Exploring a nanobody interface one round at a time

The target is a response regulator transcription factor from Ferruginibacter.

Target sequence: MTTILIVDDEPDLLRMVSIALSLENFETLTAATKNQAVAILHHAIPDLIILDVNLSGHDGRDFCKELKSNTAFKHIPVLLYSADQQKLADFELCNADAVLAKPFDIWQLTATVKRLAIKVRLT

Starting nanobody, numbered sequentially along its chain: QVQLQESGGGLVQAGGSLRLSCAASGSSLSNKLMGWYRQAPGKQREFVAISNSMNSIYAGSVKGRFTISRDNAKNTVYLQMNSLEPEDTAVYYCNVHLGYTQYWGQGTQVTVSA

Folding the sequences together gives this model.
């Protein structure tokens, strides 16, 4: 069972993405803040992290940089999404593995997650 | 305080169609996350459909047969149910999210006979 951590402070989108991934047989963990995401990471290592750039006073690109600089987490693929296309243009600076502009087609999101995490679905 | 009222349930023969309605009062449903769930006798409540202004997601068992839609002027969300099967028999509930709070309707019975 492949586990996806979703970090997004928009509760409606968080729920919709979680439902969509669950229908594709992913297990989901959800966090509304960076602090909640960090708390989860102390107890579980997800196979992929979906991360909103705008996180209630934090920049998800900075959190992505932190994850990619941490030996324990740097191997985990990170999918960033944002409504701010300028912030997505800078994704190379944080070494994100993929980006999506909001609003996105939910099937585009699930296809991207499958592509980044496909190997772990065989467990 | 949001109140949701489902309607449109009833008895229908297999292969038939029904349209469920969910009228809201106390808040606008415009741009809100809205869903339909169902509970058959002796089973847990299960997901049927959910939508926002851009995307709609359906349970695999209903995809292609059911369509969720909205009429913002009437503050109402619909579930069009086509090609109904006896396995679709359940109480159908609508659900709306307002921030971190969920509101549920009282449910409407759908019965599909062979």

Every structure and outcome here is a computed prediction, untested by experiment.

Problem. The starting nanobody is our first template, the design to beat. What happens with isoleucine in place of Tyr100, in its CDR3 loop?

Solution. Predicted binding is much weaker, so the template stays. Tyr100 rests against the target's Pro11, whereas the variant cannot be placed on the target with confidence. Aromatic rings stack well on proline, which may be what the branched isoleucine fails to reproduce.

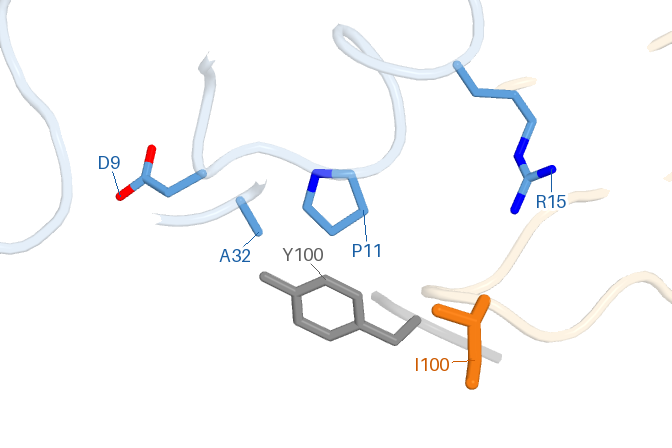
Isoleucine (new side chain, orange) in place of Tyr100 (old side chain, gray), with target residues Asp9, Pro11, Arg15 and Ala32 in blue. In every panel, a dashed line is a polar contact in that particular model; a bond that most other predictions lack is treated as absent in the text.

Problem. How does threonine fare in place of Ile57, in CDR2?

Solution. It ranks far lower and is dropped. Ile57 sits against the target's Met16, Ala20 and Ile106, and with threonine no reliable pose emerges. Both side chains are branched, but threonine is smaller, and its hydroxyl probably suits this nonpolar patch poorly.

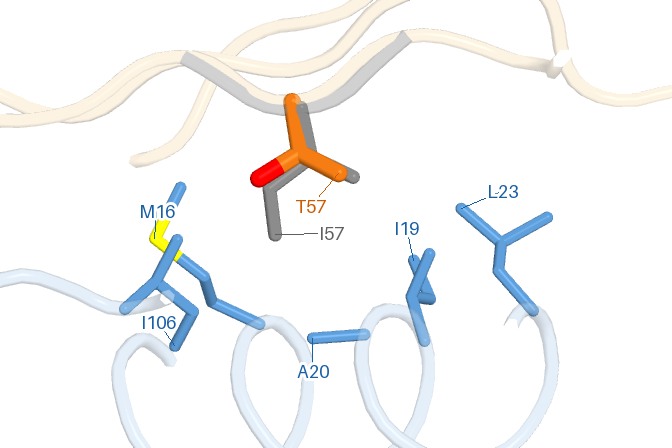
Threonine in place of Ile57, overlaid on the template's pose near target Met16, Ala20 and Ile106.

Problem. What about two swaps together, glutamate in place of Met54 in CDR2 and tyrosine in place of His97 in CDR3?

Solution. Predicted binding is about the same, and neither is kept. The binder adopts a different pose. Position 54 loses its contact with the target's Pro103, while position 97 trades a hydrogen bond and packing with target Arg15 for packing against Met16 and Ile19. Gains and losses may cancel.

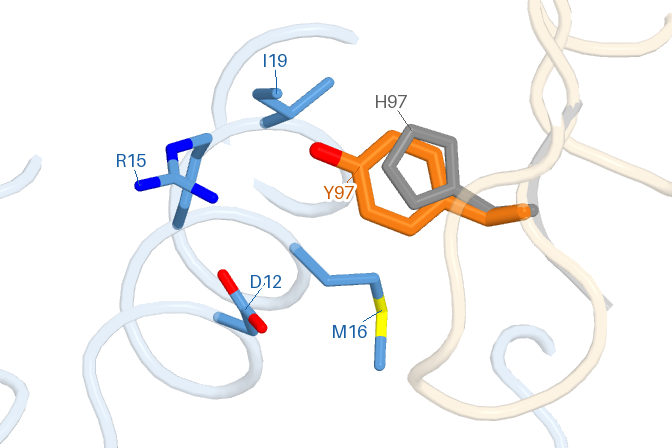
Tyrosine in place of His97, with the old binder overlaid on the new pose near target Arg15, Met16 and Ile19.

Problem. Suppose we put serine in place of His97, alone. What follows?

Solution. The swap is expected to help, and it enters the template. Ser97 gives up histidine's packing against the target's Arg15 but keeps a hydrogen bond to it, and the binder's Asn95 and Gln102 now bond to that arginine too. The smaller residue may let these polar neighbours reach it, outweighing a lost hydrogen bond from the binder's Leu33 backbone to target Asp12.

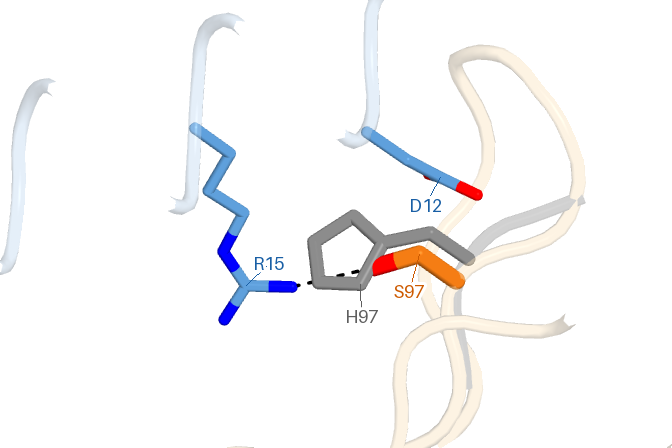
Serine in place of His97, beside target Asp12 and Arg15.

Problem. Turning to CDR1, what does arginine do in place of Leu33?

Solution. It is expected to reduce affinity sharply, so leucine stays. Leu33 lies against the target's Asp12, Arg15 and Met16; the variant has no dependable pose. Arginine could in principle pair with the aspartate, but its length and a positive charge beside the target's own arginine probably count against it.

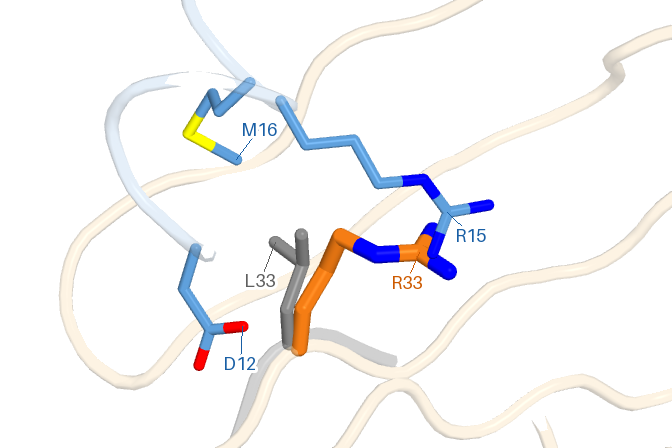
Arginine in place of Leu33, overlaid on the template's pose near target Asp12, Arg15 and Met16.

Problem. In CDR2, what comes of aspartate in place of Asn52 with serine in place of Ile57?

Solution. The pair ranks far lower and is discarded. Both original residues touch the target's Met16, with isoleucine also reaching Ala20 and Ile106, and the variant's placement is uncertain. The threonine round suggests that losing isoleucine could be enough, though a charge beside methionine may add to the cost.

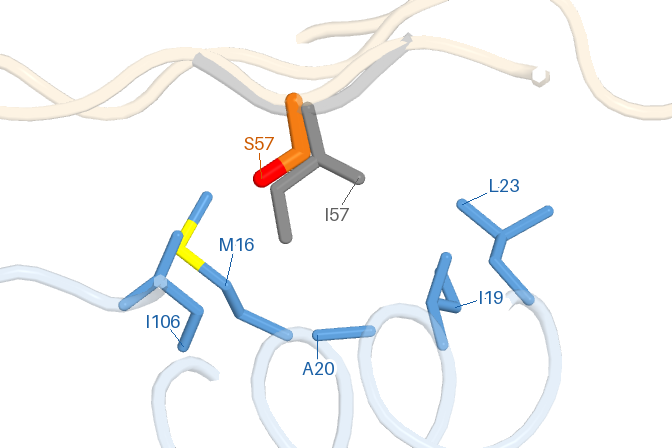
Serine in place of Ile57, superimposed on the template's pose by target Met16, Ala20 and Ile106.

Problem. In the same loop, how about isoleucine in place of Ser51 and phenylalanine in place of Asn55?

Solution. Predicted binding is weaker, and the template stands. Ser51 only grazes the target's Met16, and Ile51 has no lasting contact. Phe55 still meets target Met16 and Ile106, but lacks asparagine's hydrogen bonds to the backbone of Phe104 and Ile106. The binder's Met54 also loses touch with target Phe104. The missing bonds are a plausible cause, though neither swap is tested alone.

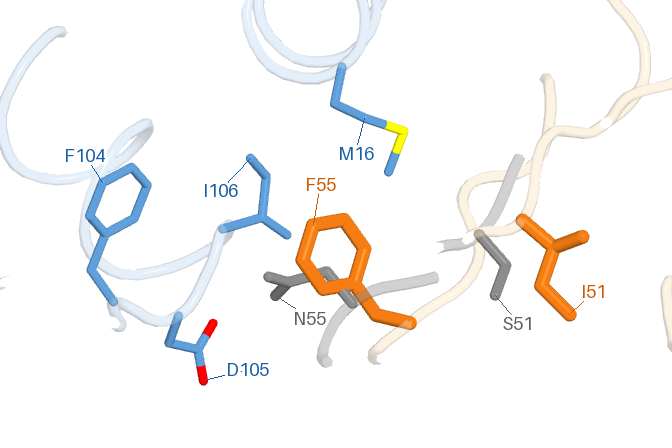
Phenylalanine in place of Asn55 and isoleucine in place of Ser51, with target Met16, Phe104, Asp105 and Ile106.

Problem. What if isoleucine goes in place of Asn52, and aspartate in place of Gly99 in CDR3?

Solution. Together they are expected to hurt badly, and both are left behind. Asn52 contacts the target's Met16 and Gly99 brushes its Pro11 and Asp12, but the variant finds no convincing pose. The new aspartate might repel Asp12, or the loop might need glycine's flexibility; isoleucine's share is unknown.

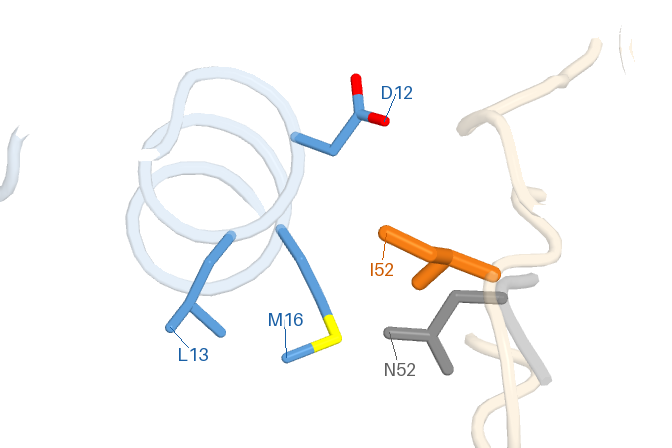
Isoleucine in place of Asn52, near target Asp12, Leu13 and Met16.

Problem. How does CDR2 respond to glycine in place of Ile50 and arginine in place of Asn52?

Solution. This round ranks far below the template, which is retained. The original residues cover the target's Ile19 and Met16, and their replacements yield no trustworthy pose. Removing a nonpolar side chain and adding a charge could each be costly on this greasy helix face.

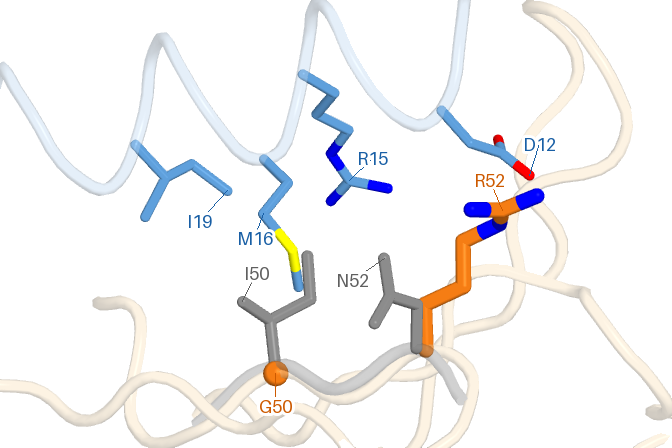
Arginine in place of Asn52 and glycine in place of Ile50, overlaid on the template's pose near target Arg15, Met16 and Ile19.

Problem. Back in CDR3, what would you expect from glutamate in place of Ser97?

Solution. Predicted binding is far weaker, so serine remains. Ser97 hydrogen bonds to the target's Arg15, and although glutamate might seem to offer a salt bridge, the variant cannot be positioned reliably. Repulsion from the target's nearby Asp12 is one possible reason.

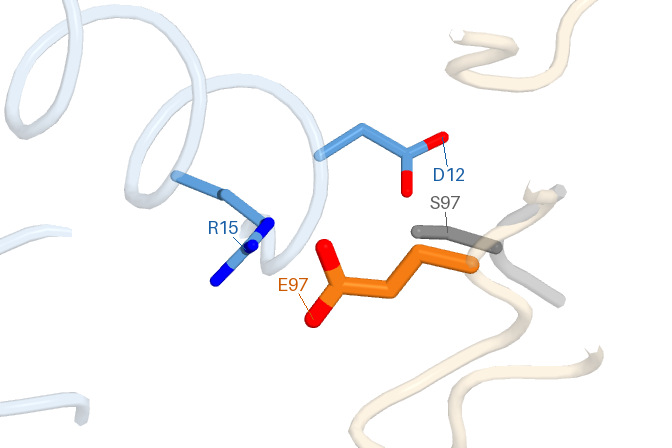
Glutamate in place of Ser97, beside target Asp12 and Arg15.

Problem. What is the effect of phenylalanine in place of Tyr58, in CDR2?

Solution. The ranking hardly moves, and tyrosine stays. Either ring only skims the target's Leu23, so the hydroxyl that distinguishes them appears to contribute little.

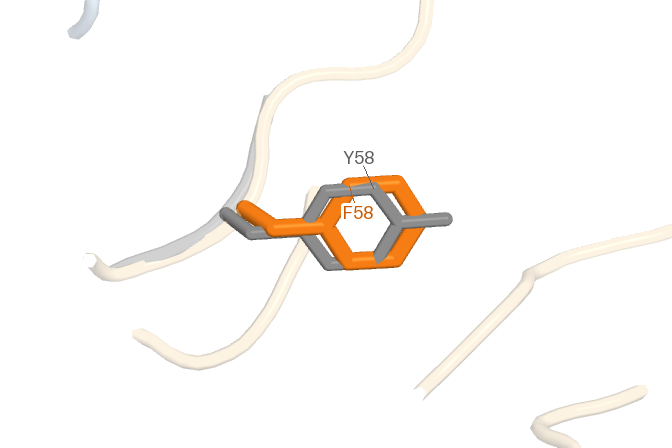
Phenylalanine in place of Tyr58, with no target residue near enough to be drawn.

Problem. And threonine in place of Met54, in the same loop?

Solution. Expected affinity is essentially unchanged, and the swap is not adopted. Met54 leans on the target's Pro103 and Phe104, while threonine makes no persistent contact. That packing seems dispensable: a visible contact need not be an important one.

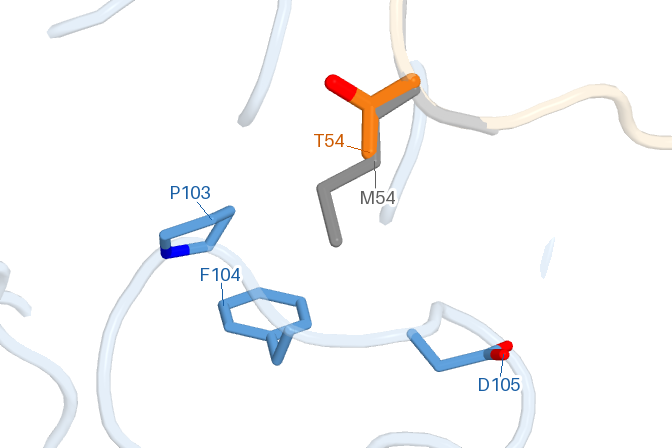
Threonine in place of Met54, near target Pro103, Phe104 and Asp105.

Problem. What does tyrosine do in place of Asn52, also in CDR2?

Solution. Predicted binding is much stronger, and this becomes the template. Where asparagine touches only the target's Met16, Tyr52 spreads across Asp12, Leu13 and Met16. Its broad ring probably fills space left open before, and its polar tip may suit a patch bordered by aspartate. The earlier swaps here all came with a second change, so they could not rule this position out.

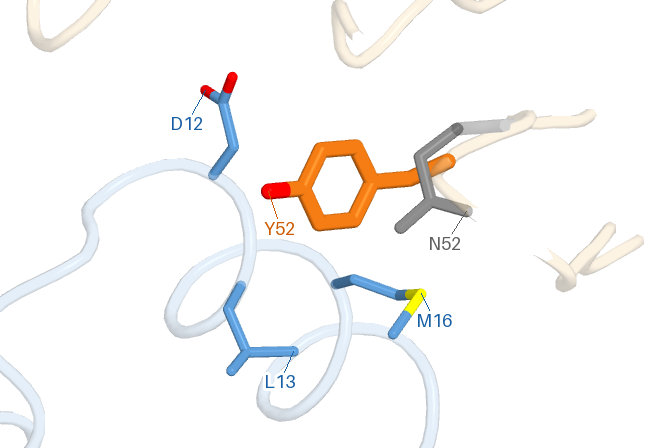
Tyrosine in place of Asn52, with target Asp12, Leu13 and Met16.

Problem. With Tyr52 in the template, how does arginine in place of Leu33 fare?

Solution. Once more it ranks far lower and is rejected. Leucine's packing against the target's Asp12, Arg15 and Met16 again gives way to an uncertain pose. The gain in CDR2 apparently cannot compensate for disturbing this CDR1 contact.

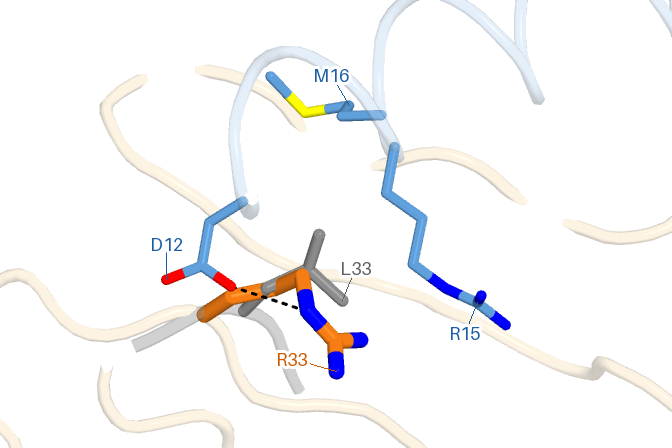
Arginine in place of Leu33, beside target Asp12, Arg15 and Met16.

Problem. Consider valine in place of Met34 in CDR1, with glutamine in place of Ser97 in CDR3. What results?

Solution. The pair is expected to enhance affinity, and both join the template. Gln97 keeps the hydrogen bond to the target's Arg15 and adds packing against Asp12. The binder's Leu33 regains its backbone bond to that aspartate, and its Gln102 now rests against the arginine. Glutamine offers glutamate's reach without the charge, which may explain their different fates. Neither residue at position 34 holds a target contact, but valine could act indirectly, so the credit cannot be divided.

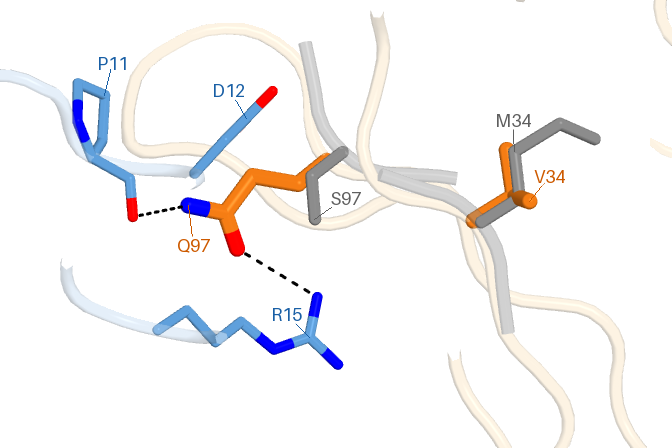
Glutamine in place of Ser97 and valine in place of Met34, with target Pro11, Asp12 and Arg15.

Problem. What happens with histidine in place of Ile57 in CDR2 and glutamine in place of Gly99 in CDR3?

Solution. Predicted binding is much weaker, and neither is carried forward. In the template, Ile57 meets the target's Met16, Ala20 and Ile106, and Gly99 lightly touches its Pro11 and Asp12; the variant has no credible pose. A more polar residue at 57 is again a suspect, although losing glycine may also matter.

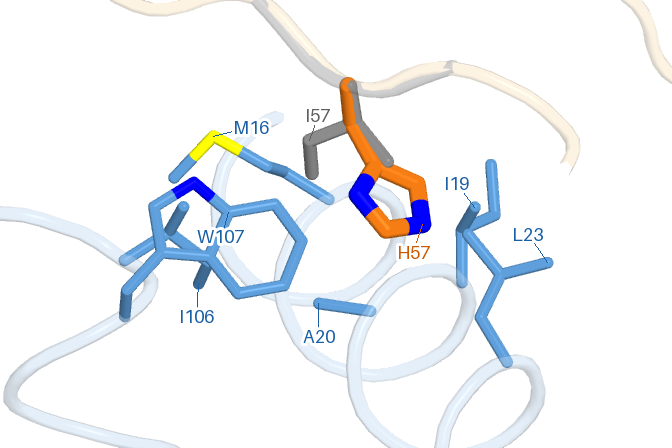
Histidine in place of Ile57, overlaid on the template's pose near target Met16, Ala20, Ile106 and Trp107.

Problem. In the same two loops, how about arginine in place of Asn55 and tryptophan in place of Tyr100?

Solution. The combination is expected to hurt greatly and is set aside. Trp100 extends beyond the target's Pro11 to Asp9, Leu14 and Ala32. Arg55 keeps contact with target Met16 and the bond to Phe104's backbone, but loses the bond to Ile106's backbone and the packing against Asp105 and Ile106. The binder's Met54 also parts from target Pro103 and Phe104. A loosened hold on this stretch may outweigh whatever tryptophan adds, though tryptophan could itself be harmful.

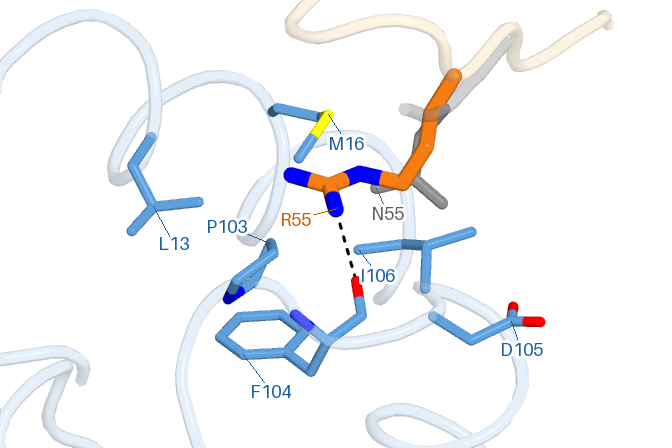
Arginine in place of Asn55, with target Met16, Phe104, Asp105 and Ile106.

Problem. What does tryptophan in place of Asn95 do in CDR3?

Solution. It ranks lower, so asparagine stays. Trp95 lies against the target's Arg15 instead of hydrogen bonding to it, and the binder's Tyr37 and Gln102 lose their bonds to that arginine as well. The binder's Leu33 also slips off target Met16. Its Gln97 gains a bond to target Asp12 and packing against Arg15, but this seemingly cannot repay the disrupted polar network.

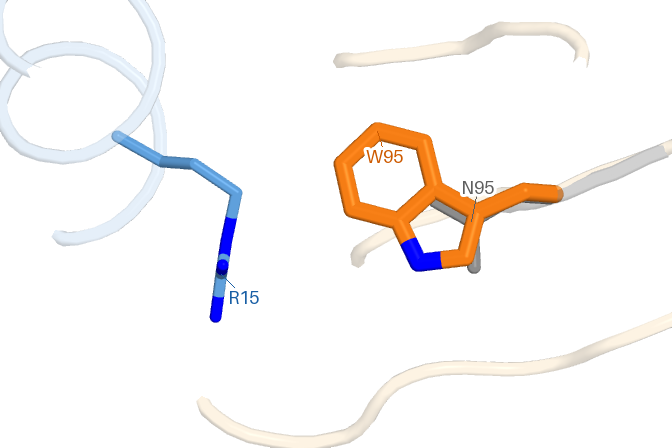
Tryptophan in place of Asn95, beside target Arg15.

Problem. What follows from tryptophan in place of Ser53, in CDR2?

Solution. Predicted binding is about level, and the template is unchanged. Ser53 scarcely reaches the target's Pro103, whereas Trp53 contacts target Leu13, Met16, Lys102, Pro103 and Phe104. The binder's Gln102 loses its hydrogen bond to target Arg15, which might offset the gain, but the contacts do not fully explain the tie.

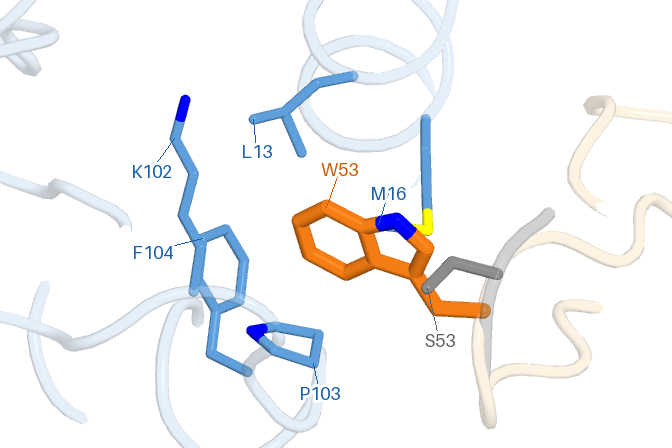
Tryptophan in place of Ser53, with target Leu13, Met16, Lys102, Pro103 and Phe104.

The best design overall carries valine in place of Met34, tyrosine in place of Asn52 and glutamine in place of His97. It ranks far higher than the starting nanobody, and its interface is predicted with confidence.

Final sequence: QVQLQESGGGLVQAGGSLRLSCAASGSSLSNKLVGWYRQAPGKQREFVAISYSMNSIYAGSVKGRFTISRDNAKNTVYLQMNSLEPEDTAVYYCNVQLGYTQYWGQGTQVTVSA

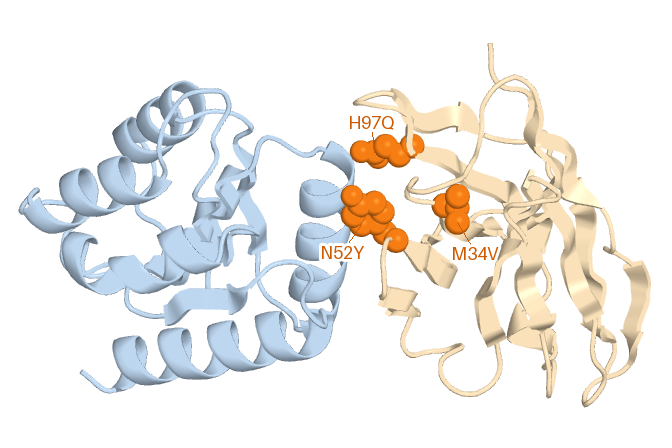
The whole final complex, with the target pale blue, the binder pale orange and the side chains that differ from the start as orange spheres.

What, then, does this target want from a binder? The predictions favor nonpolar cover for its Met16, Ile19, Ala20, Leu23 and Ile106, supplied by the binder's Leu33, Ile50, Ile57 and framework Phe47. They particularly favor tyrosine at binder position 52, lying across the target's Asp12, Leu13 and Met16, and they prefer tyrosine to isoleucine at position 100, against the target's Pro11.

Around that core, the predictions favor neutral hydrogen bonding side chains. The binder's Asn55 holds the backbone of target Phe104 and Ile106, while its Tyr37, Asn95, Gln97 and Gln102 surround target Arg15. Binder positions 53, 54 and 58 tolerate the swaps tried, without predicted gain.

The predictions argue against arginine at binder position 33, glutamate at 97, polar residues at 57 and tryptophan at 95. Replacing the binder's Ile50, Asn55 or Gly99 also looks risky, though that evidence comes only from paired swaps. Added bulk appears most useful where it extends the packing and leaves the existing hydrogen bonds intact.